# Design review: a nanobody against a DUF5615 domain-containing protein

An arginine flanked by isoleucines marks this site on the target, a DUF5615 domain-containing protein. It sits on a strand, with a second arginine two residues along, while a helix contributes a histidine and a glutamate.

Target sequence: MKLFADESIDLPIVENLRKDGHFVLYVAEMEPGIQDNEVLKRANKENAVLLTADKDFGELIFRQGLFSQGIILIRLKGLSPKLKGEIVSRVIQKHSSEIRRVFTVITPSIIRIRK

Starting nanobody: QVQLVESGGGLVQAGGSLRLSCAASGRTSSIGTMGWFRQAQGKEREFVATIIWSTGTTYYTNSVKGRFTISRDDATNTVYLQMNSLKPEDTAIYYCAADEEAIYSDNPGPEDFEYWGQGTQVTVSS

Predicted complex (target, then binder):
Amino acid sequence: MKLFADESIDLPIVENLRKDGHFVLYVAEMEPGIQDNEVLKRANKENAVLLTADKDFGELIFRQGLFSQGIILIRLKGLSPKLKGEIVSRVIQKHSSEIRRVFTVITPSIIRIRK
Amino acid sequence: QVQLVESGGGLVQAGGSLRLSCAASGRTSSIGTMGWFRQAQGKEREFVATIIWSTGTTYYTNSVKGRFTISRDDATNTVYLQMNSLKPEDTAIYYCAADEEAIYSDNPGPEDFEYWGQGTQVTVSS
Repeated sequence: MKLFADESIDLPIVENLRKDGHFVLYVAEMEPGIQDNEVLKRANKENAVLLTADKDFGELIFRQGLFSQGIILIRLKGLSPKLKGEIVSRVIQKHSSEIRRVFTVITPSIIRIRK
Repeated sequence: QVQLVESGGGLVQAGGSLRLSCAASGRTSSIGTMGWFRQAQGKEREFVATIIWSTGTTYYTNSVKGRFTISRDDATNTVYLQMNSLKPEDTAIYYCAADEEAIYSDNPGPEDFEYWGQGTQVTVSS
């Protein structure tokens, strides 16, 4: 899957996802410091699903009504970057047909998807 | 808002069967997950079964697997719980629950659901 990771995603997670065969564009390698609405705009331009740990993207989608090709919000604080990458990759594999153009929240025990 | 109304509870002998229904009304197009919890006297409310509305994916607590079946009817926005091979330990108030999100979990808690019915009593006698 094509992913666009913002700066809230640790590099080891990006590296693990790339090893698992995902195509990942990473803001810290391109334009560090860009704001959330510009991150979303760039992800949309790339036809990529946005990968983030920043809950503020929910406001952009649900309160401000901005368009998204899909957002995956990880709430996996406390887990190693390796385990975070494994969880995200497994979720994408299992749910690939339903995570585009929706808002997905991944916790260690629950996956929540909102249209 | 969404309103949930359960029906089908009652008294049944051990080994028997009972079918619960939960009809949803209101803004039902926003429902992502529906399911059942139960609460025995003096116990906490516990997960029984859920179904993901869009995919039909189901989850069951271990103690009911193979005996209970959750199903849905899209036309009537109704979820059913078919309870077979009932045991006295299945005695509880059964609550219908719903949430707007698709909740993929084999052990969700009551805090994961926004909407609740009033409950229906199921009593299994020996």

Numbering is sequential along each chain and follows no antibody scheme. The arginine is target Arg112, which starts out in salt bridges with Asp99, Glu101 and Asp112 of the binder's CDR3 loop. All structures and effects here come from computation, not experiment. Each variant is made from, and compared with, the best design so far, called the parent.

## 1. Arginine in place of Glu101

Binder Glu101 lies against target Arg112 and Arg114 and pairs with the charge of Arg112. Following the change to arginine, the binder is predicted to bind far more weakly. No reliable pose emerges, but a positive charge beside two arginines plausibly turns attraction into repulsion.

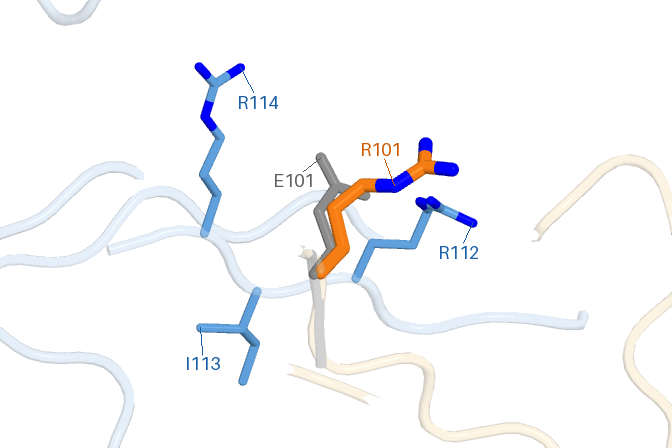
Arginine in place of binder Glu101, overlaid on the parent's pose, with the old side chain gray, the new one orange and target Arg112, Ile113 and Arg114 blue. Throughout, dashed lines are the polar contacts of just the one model drawn; some don't hold up in repeat predictions, and the text doesn't count them.

## 2. Leucine in place of Asp112

Binder Asp112 holds target Arg112 through a salt bridge and a backbone hydrogen bond. The leucine substitution sharply reduces predicted affinity. The binder's placement becomes uncertain, probably because leucine offers the arginine no countercharge.

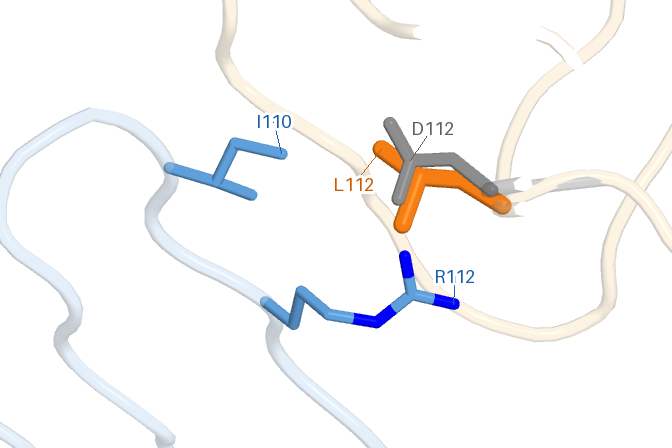
Leucine in place of binder Asp112, overlaid on the parent's pose beside target Ile110 and Arg112.

## 3. Glutamine in place of Tyr104

Binder Tyr104, in CDR3, rests against target His95, Glu98 and Ile113, hydrogen-bonds to Glu98 and pairs backbones with Ile111. Consider glutamine here, which is expected to worsen binding greatly. No dependable complex results. Glutamine can form hydrogen bonds, so the loss may lie in the ring's shape and rigidity.

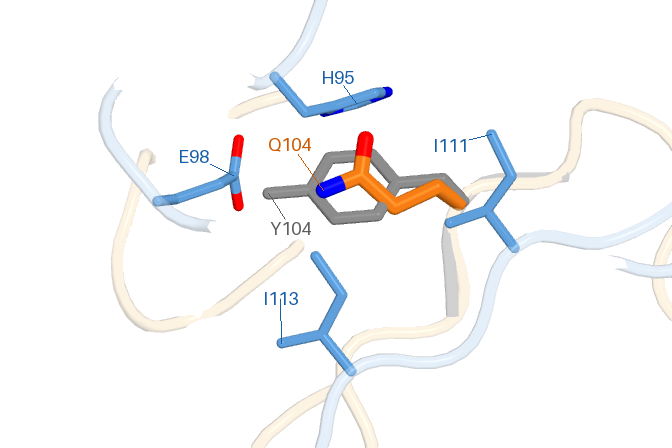
Glutamine in place of binder Tyr104, overlaid on the parent's pose with target His95, Glu98, Ile111 and Ile113.

## 4. Arginine in place of Ser105

Binder Ser105, a CDR3 residue touching target Ile110, is changed to arginine. The predicted outcome for binding is a steep decline. The new contacts are unresolved, though a long, positive side chain may be hard to accommodate near an already basic strand.

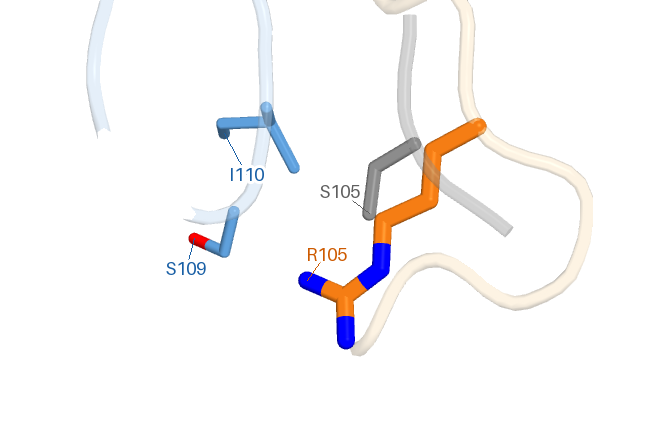
Arginine in place of binder Ser105, with target Ser109 and Ile110.

## 5. Valine in place of Glu101

The parent is still the starting design, with Glu101 against target Arg112 and Arg114. The binder bearing valine there falls far short of the parent in predicted binding. It finds no convincing pose; valine presumably gives up the salt bridge and is too short to compensate through packing.

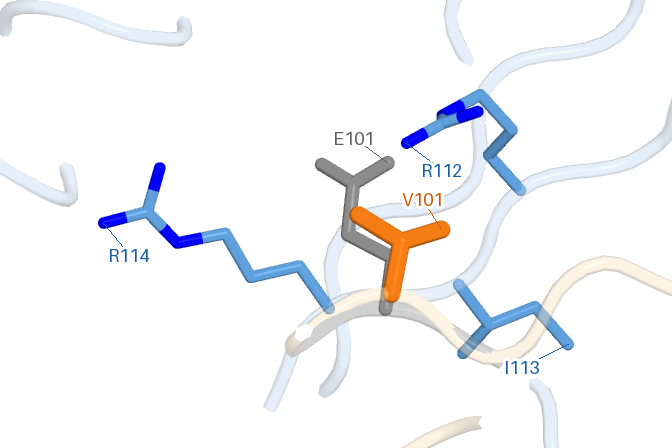
Valine in place of binder Glu101, overlaid on the parent's pose with target Arg112, Ile113 and Arg114.

## 6. Tryptophan in place of Glu101

This change also replaces the binder glutamate paired with target Arg112. With tryptophan, the modelled interface becomes stronger, and this variant is the new parent.

Trp101 still meets both target arginines and also reaches target Phe103, Val105 and Ile113. Binder Glu100 now packs against target Arg114, and binder Ala102 against target Ile113. There is a price: target Arg112 loses its salt bridges to binder positions 99 and 101, its packing with binder Ile103 and its hydrogen bond to the backbone of binder Asp112. The broad indole probably repays this by covering hydrophobic surface while lying alongside the arginines.

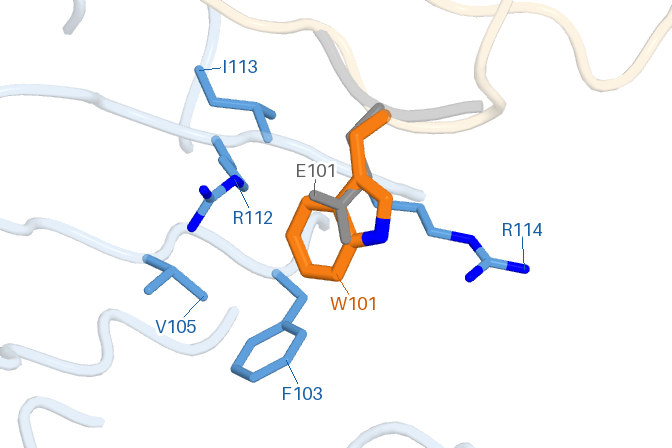
Tryptophan in place of binder Glu101, with target Phe103, Val105, Arg112, Ile113 and Arg114.

## 7. Phenylalanine in place of Tyr104

In the new parent, Tyr104 touches target His95, Glu98, Ile111 and Ile113 and keeps its hydrogen bonds. With phenylalanine instead, the binder is expected to bind much more weakly. The pose is unreliable, but only the hydroxyl has been removed, which suggests that the bond to target Glu98 matters.

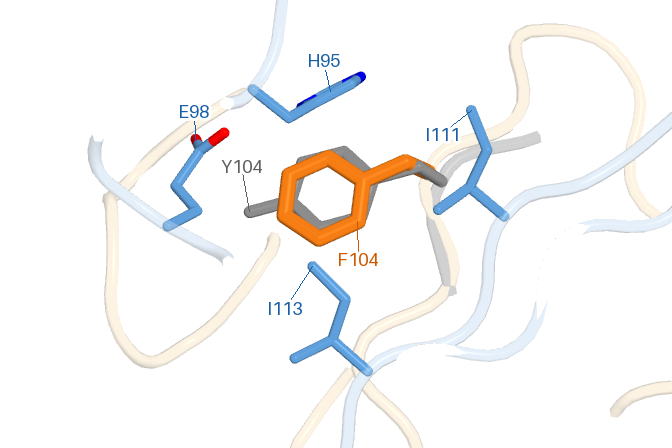
Phenylalanine in place of binder Tyr104, with target His95, Glu98, Ile111 and Ile113.

## 8. Phenylalanine in place of Trp101

Binder Trp101 spans target Phe103, Val105 and Arg112 through Arg114. The phenylalanine substitution greatly reduces computed affinity. No trustworthy arrangement is found, perhaps because a single ring cannot cover the patch.

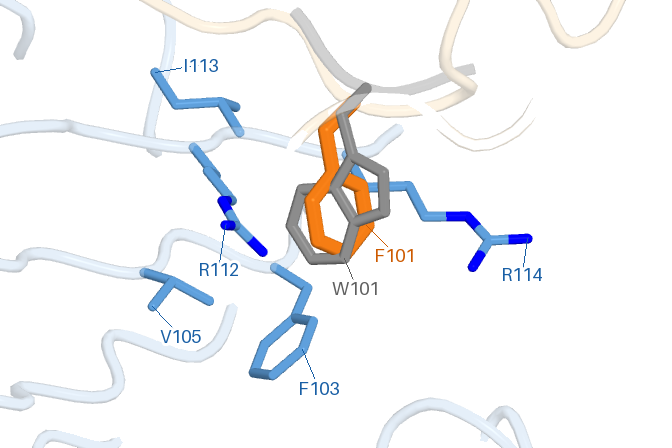
Phenylalanine in place of binder Trp101, with target Phe103, Val105, Arg112, Ile113 and Arg114.

## 9. Aspartate in place of Tyr104

Binder Tyr104 hydrogen-bonds to target Glu98. Consider aspartate, which is predicted to worsen binding severely. The geometry is uncertain, but the change removes the ring and would likely bring two negative charges together.

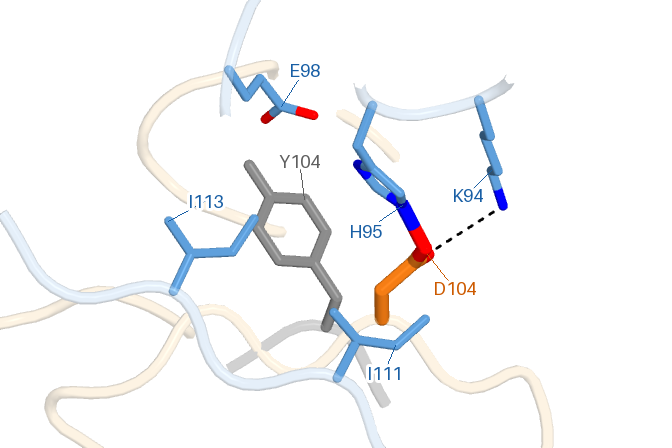
Aspartate in place of binder Tyr104, with target Lys94, His95, Glu98, Ile111 and Ile113.

## 10. Serine in place of Tyr104

Binder Tyr104, which touches both the target's helix and its strand, is changed to serine. The result is a large decline in predicted binding, with no settled pose. Serine keeps a hydroxyl but probably holds it too near the backbone to reach target Glu98.

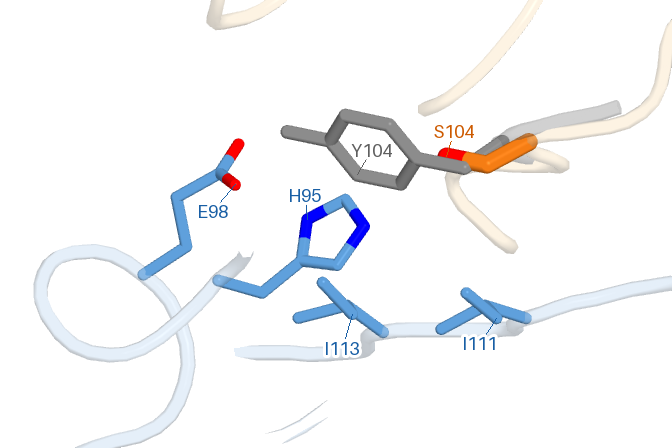
Serine in place of binder Tyr104, with target His95, Glu98, Ile111 and Ile113.

## 11. Tyrosine in place of Trp101

Binder Trp101 covers target Phe103, Val105 and the arginine-bearing strand. The binder carrying tyrosine is predicted to underperform the parent by a wide margin. Its contacts cannot be assigned, but tyrosine, like phenylalanine, has neither the indole's breadth nor glutamate's charge, which may explain both results.

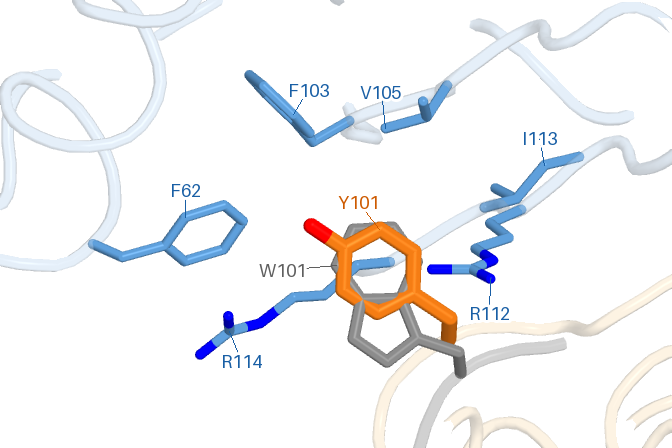
Tyrosine in place of binder Trp101, with target Phe62, Phe103, Val105, Arg112, Ile113 and Arg114.

## 12. Arginine in place of Tyr104

Binder Tyr104 sits against target His95 and Glu98. With arginine there, the interface is expected to become far weaker. No credible pose appears, although arginine could in principle pair with the glutamate. Shape seems to count for more here than opposite charge.

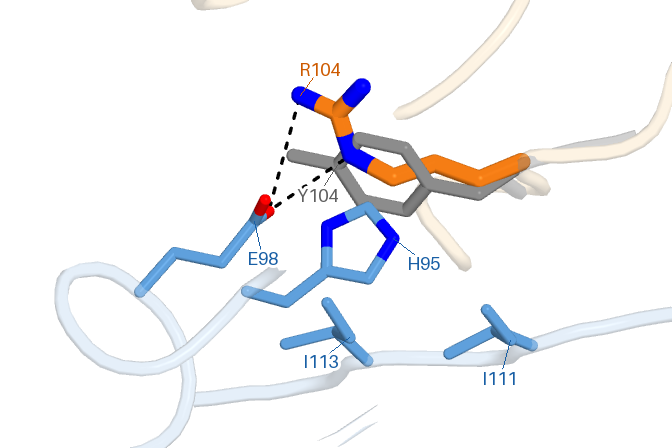
Arginine in place of binder Tyr104, with target His95, Glu98, Ile111 and Ile113.

## 13. Tryptophan in place of Tyr104

Binder Tyr104 lies between the target's helix and its Ile111 and Ile113. Following the change to tryptophan, the binder is computed to bind far more weakly. It cannot be placed reliably; the indole may be too bulky, or may aim its hydrogen-bond donor poorly.

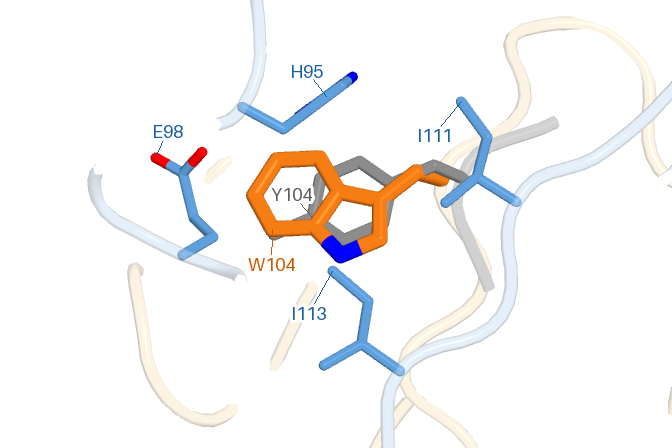
Tryptophan in place of binder Tyr104, with target His95, Glu98, Ile111 and Ile113.

## 14. Histidine in place of Tyr104

Binder Tyr104 hydrogen-bonds to target Glu98 and, backbone to backbone, to target Ile111. The histidine substitution greatly enhances predicted affinity and joins Trp101 in the parent.

His104 keeps both bonds and still packs against target His95, Glu98 and Ile111, though no longer against Ile113. A compact ring with its own hydrogen-bond donor seems to suit this spot. The contacts alone do not explain the size of the gain.

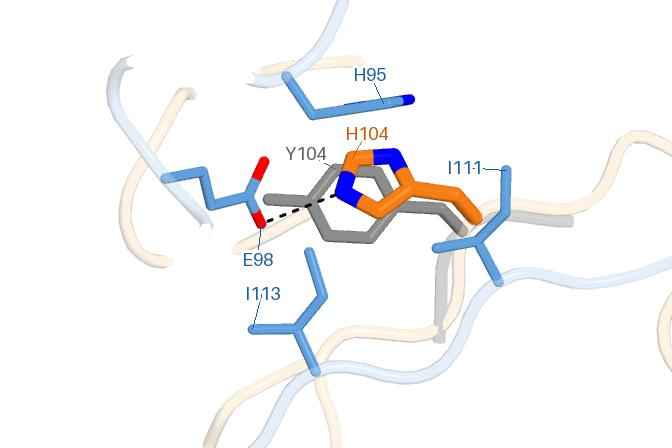
Histidine in place of binder Tyr104, with target His95, Glu98, Ile111 and Ile113.

## 15. Valine in place of Ser54

Binder Ser54, in CDR2, only grazes target Glu98. Consider valine, which leaves predicted binding about where it was. Val54 makes no consistent target contact, and binder His104 loses its packing against Glu98 at no evident cost. Position 54 appears peripheral, and serine stays.

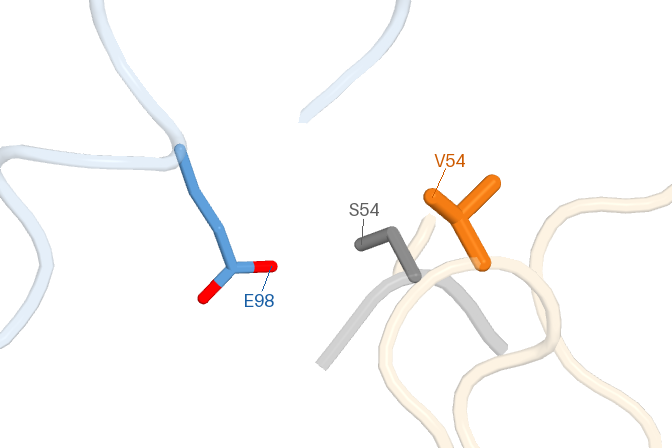
Valine in place of binder Ser54, with target Glu98.

## 16. Phenylalanine in place of Ile103

Binder Ile103, in CDR3, lightly brushes target Ile110 and Ile111 and is changed to phenylalanine. The computed outcome for binding is a decline. The ring does pack against target Ile110 and Arg112, so the contacts do not account for the loss. Its rigid bulk may strain the loop.

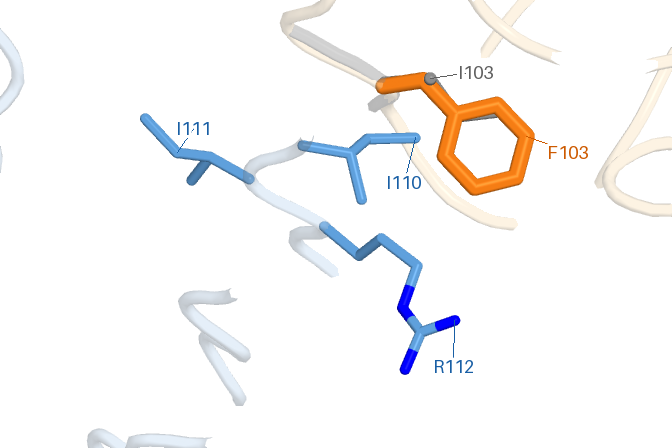
Phenylalanine in place of binder Ile103, with target Ile110, Ile111 and Arg112.

## 17. Leucine in place of Ile103

The parent retains Ile103 and its faint contact with target Ile110 and Ile111. The binder bearing leucine outperforms the parent in predicted binding and replaces it.

Leu103 settles against target Ile110 and Arg112. Binder Ser105 gains a hydrogen bond to the backbone of target Ser109, and binder Asp112 gains packing against target Ile110. Phenylalanine reaches the same residues without these extra contacts, so leucine's advantage may be a shape that lets its neighbours seat better.

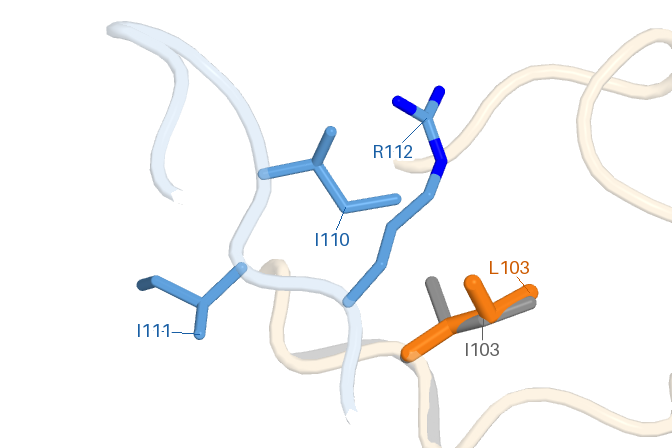
Leucine in place of binder Ile103, with target Ile110, Ile111 and Arg112.

## 18. Glycine in place of Glu100

Binder Glu100, in CDR3, lies against target Arg114 and forms a salt bridge with it. With glycine, the modelled interface becomes neither clearly stronger nor weaker, and glutamate stays. Gly100 scarcely reaches the arginine. The bridge apparently adds little net benefit, perhaps because water competes for both charges.

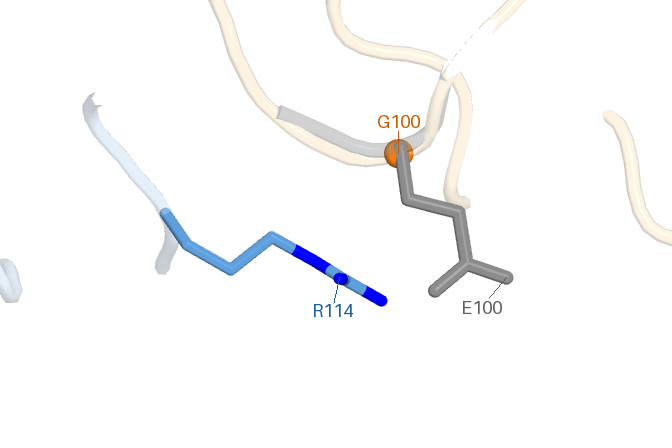
Glycine in place of binder Glu100, with target Arg114.

## The resulting design

The best design carries tryptophan in place of Glu101, leucine in place of Ile103 and histidine in place of Tyr104. It is predicted to bind far better than the starting nanobody, and its interface is modelled with confidence.

Final sequence: QVQLVESGGGLVQAGGSLRLSCAASGRTSSIGTMGWFRQAQGKEREFVATIIWSTGTTYYTNSVKGRFTISRDDATNTVYLQMNSLKPEDTAIYYCAADEWALHSDNPGPEDFEYWGQGTQVTVSS

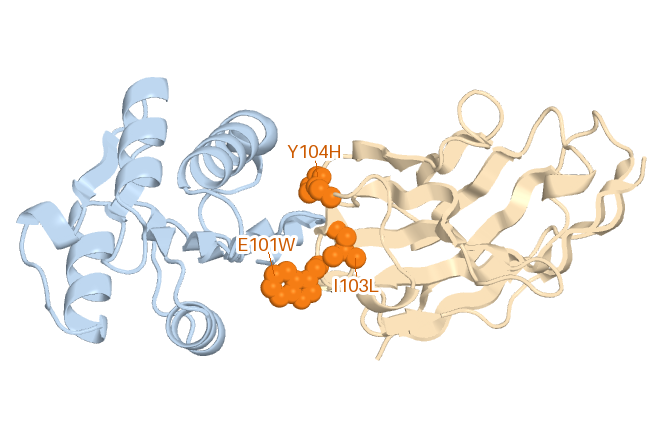
The whole final complex, with the target pale blue, the binder pale orange and the side chains that differ from the start as orange spheres.

## What this target wants

The predictions favor a CDR3 that pairs with the target's strand, through backbone bonds from binder Ala102 to target Ile113 and from binder His104 to target Ile111. Along that stretch of the binder, they favor tryptophan at 101 to cover the hydrophobic patch and arginines, leucine at 103 against target Ile110, and histidine at 104 to bond with target Glu98. They also favor keeping a small, polar Ser105 and an acidic Asp112, the partner of target Arg112, though each is tested against only one alternative. Binder positions 54 and 100 look more tolerant, on similarly limited evidence.

The binder changes to avoid, by these predictions, are arginine at 101, 104 or 105, valine or a single aromatic ring at 101, phenylalanine at 103 and leucine at 112. Position 104 is especially selective: of the residues tried, only tyrosine and, much better, histidine support predicted binding, and each offers a single ring that can donate a hydrogen bond.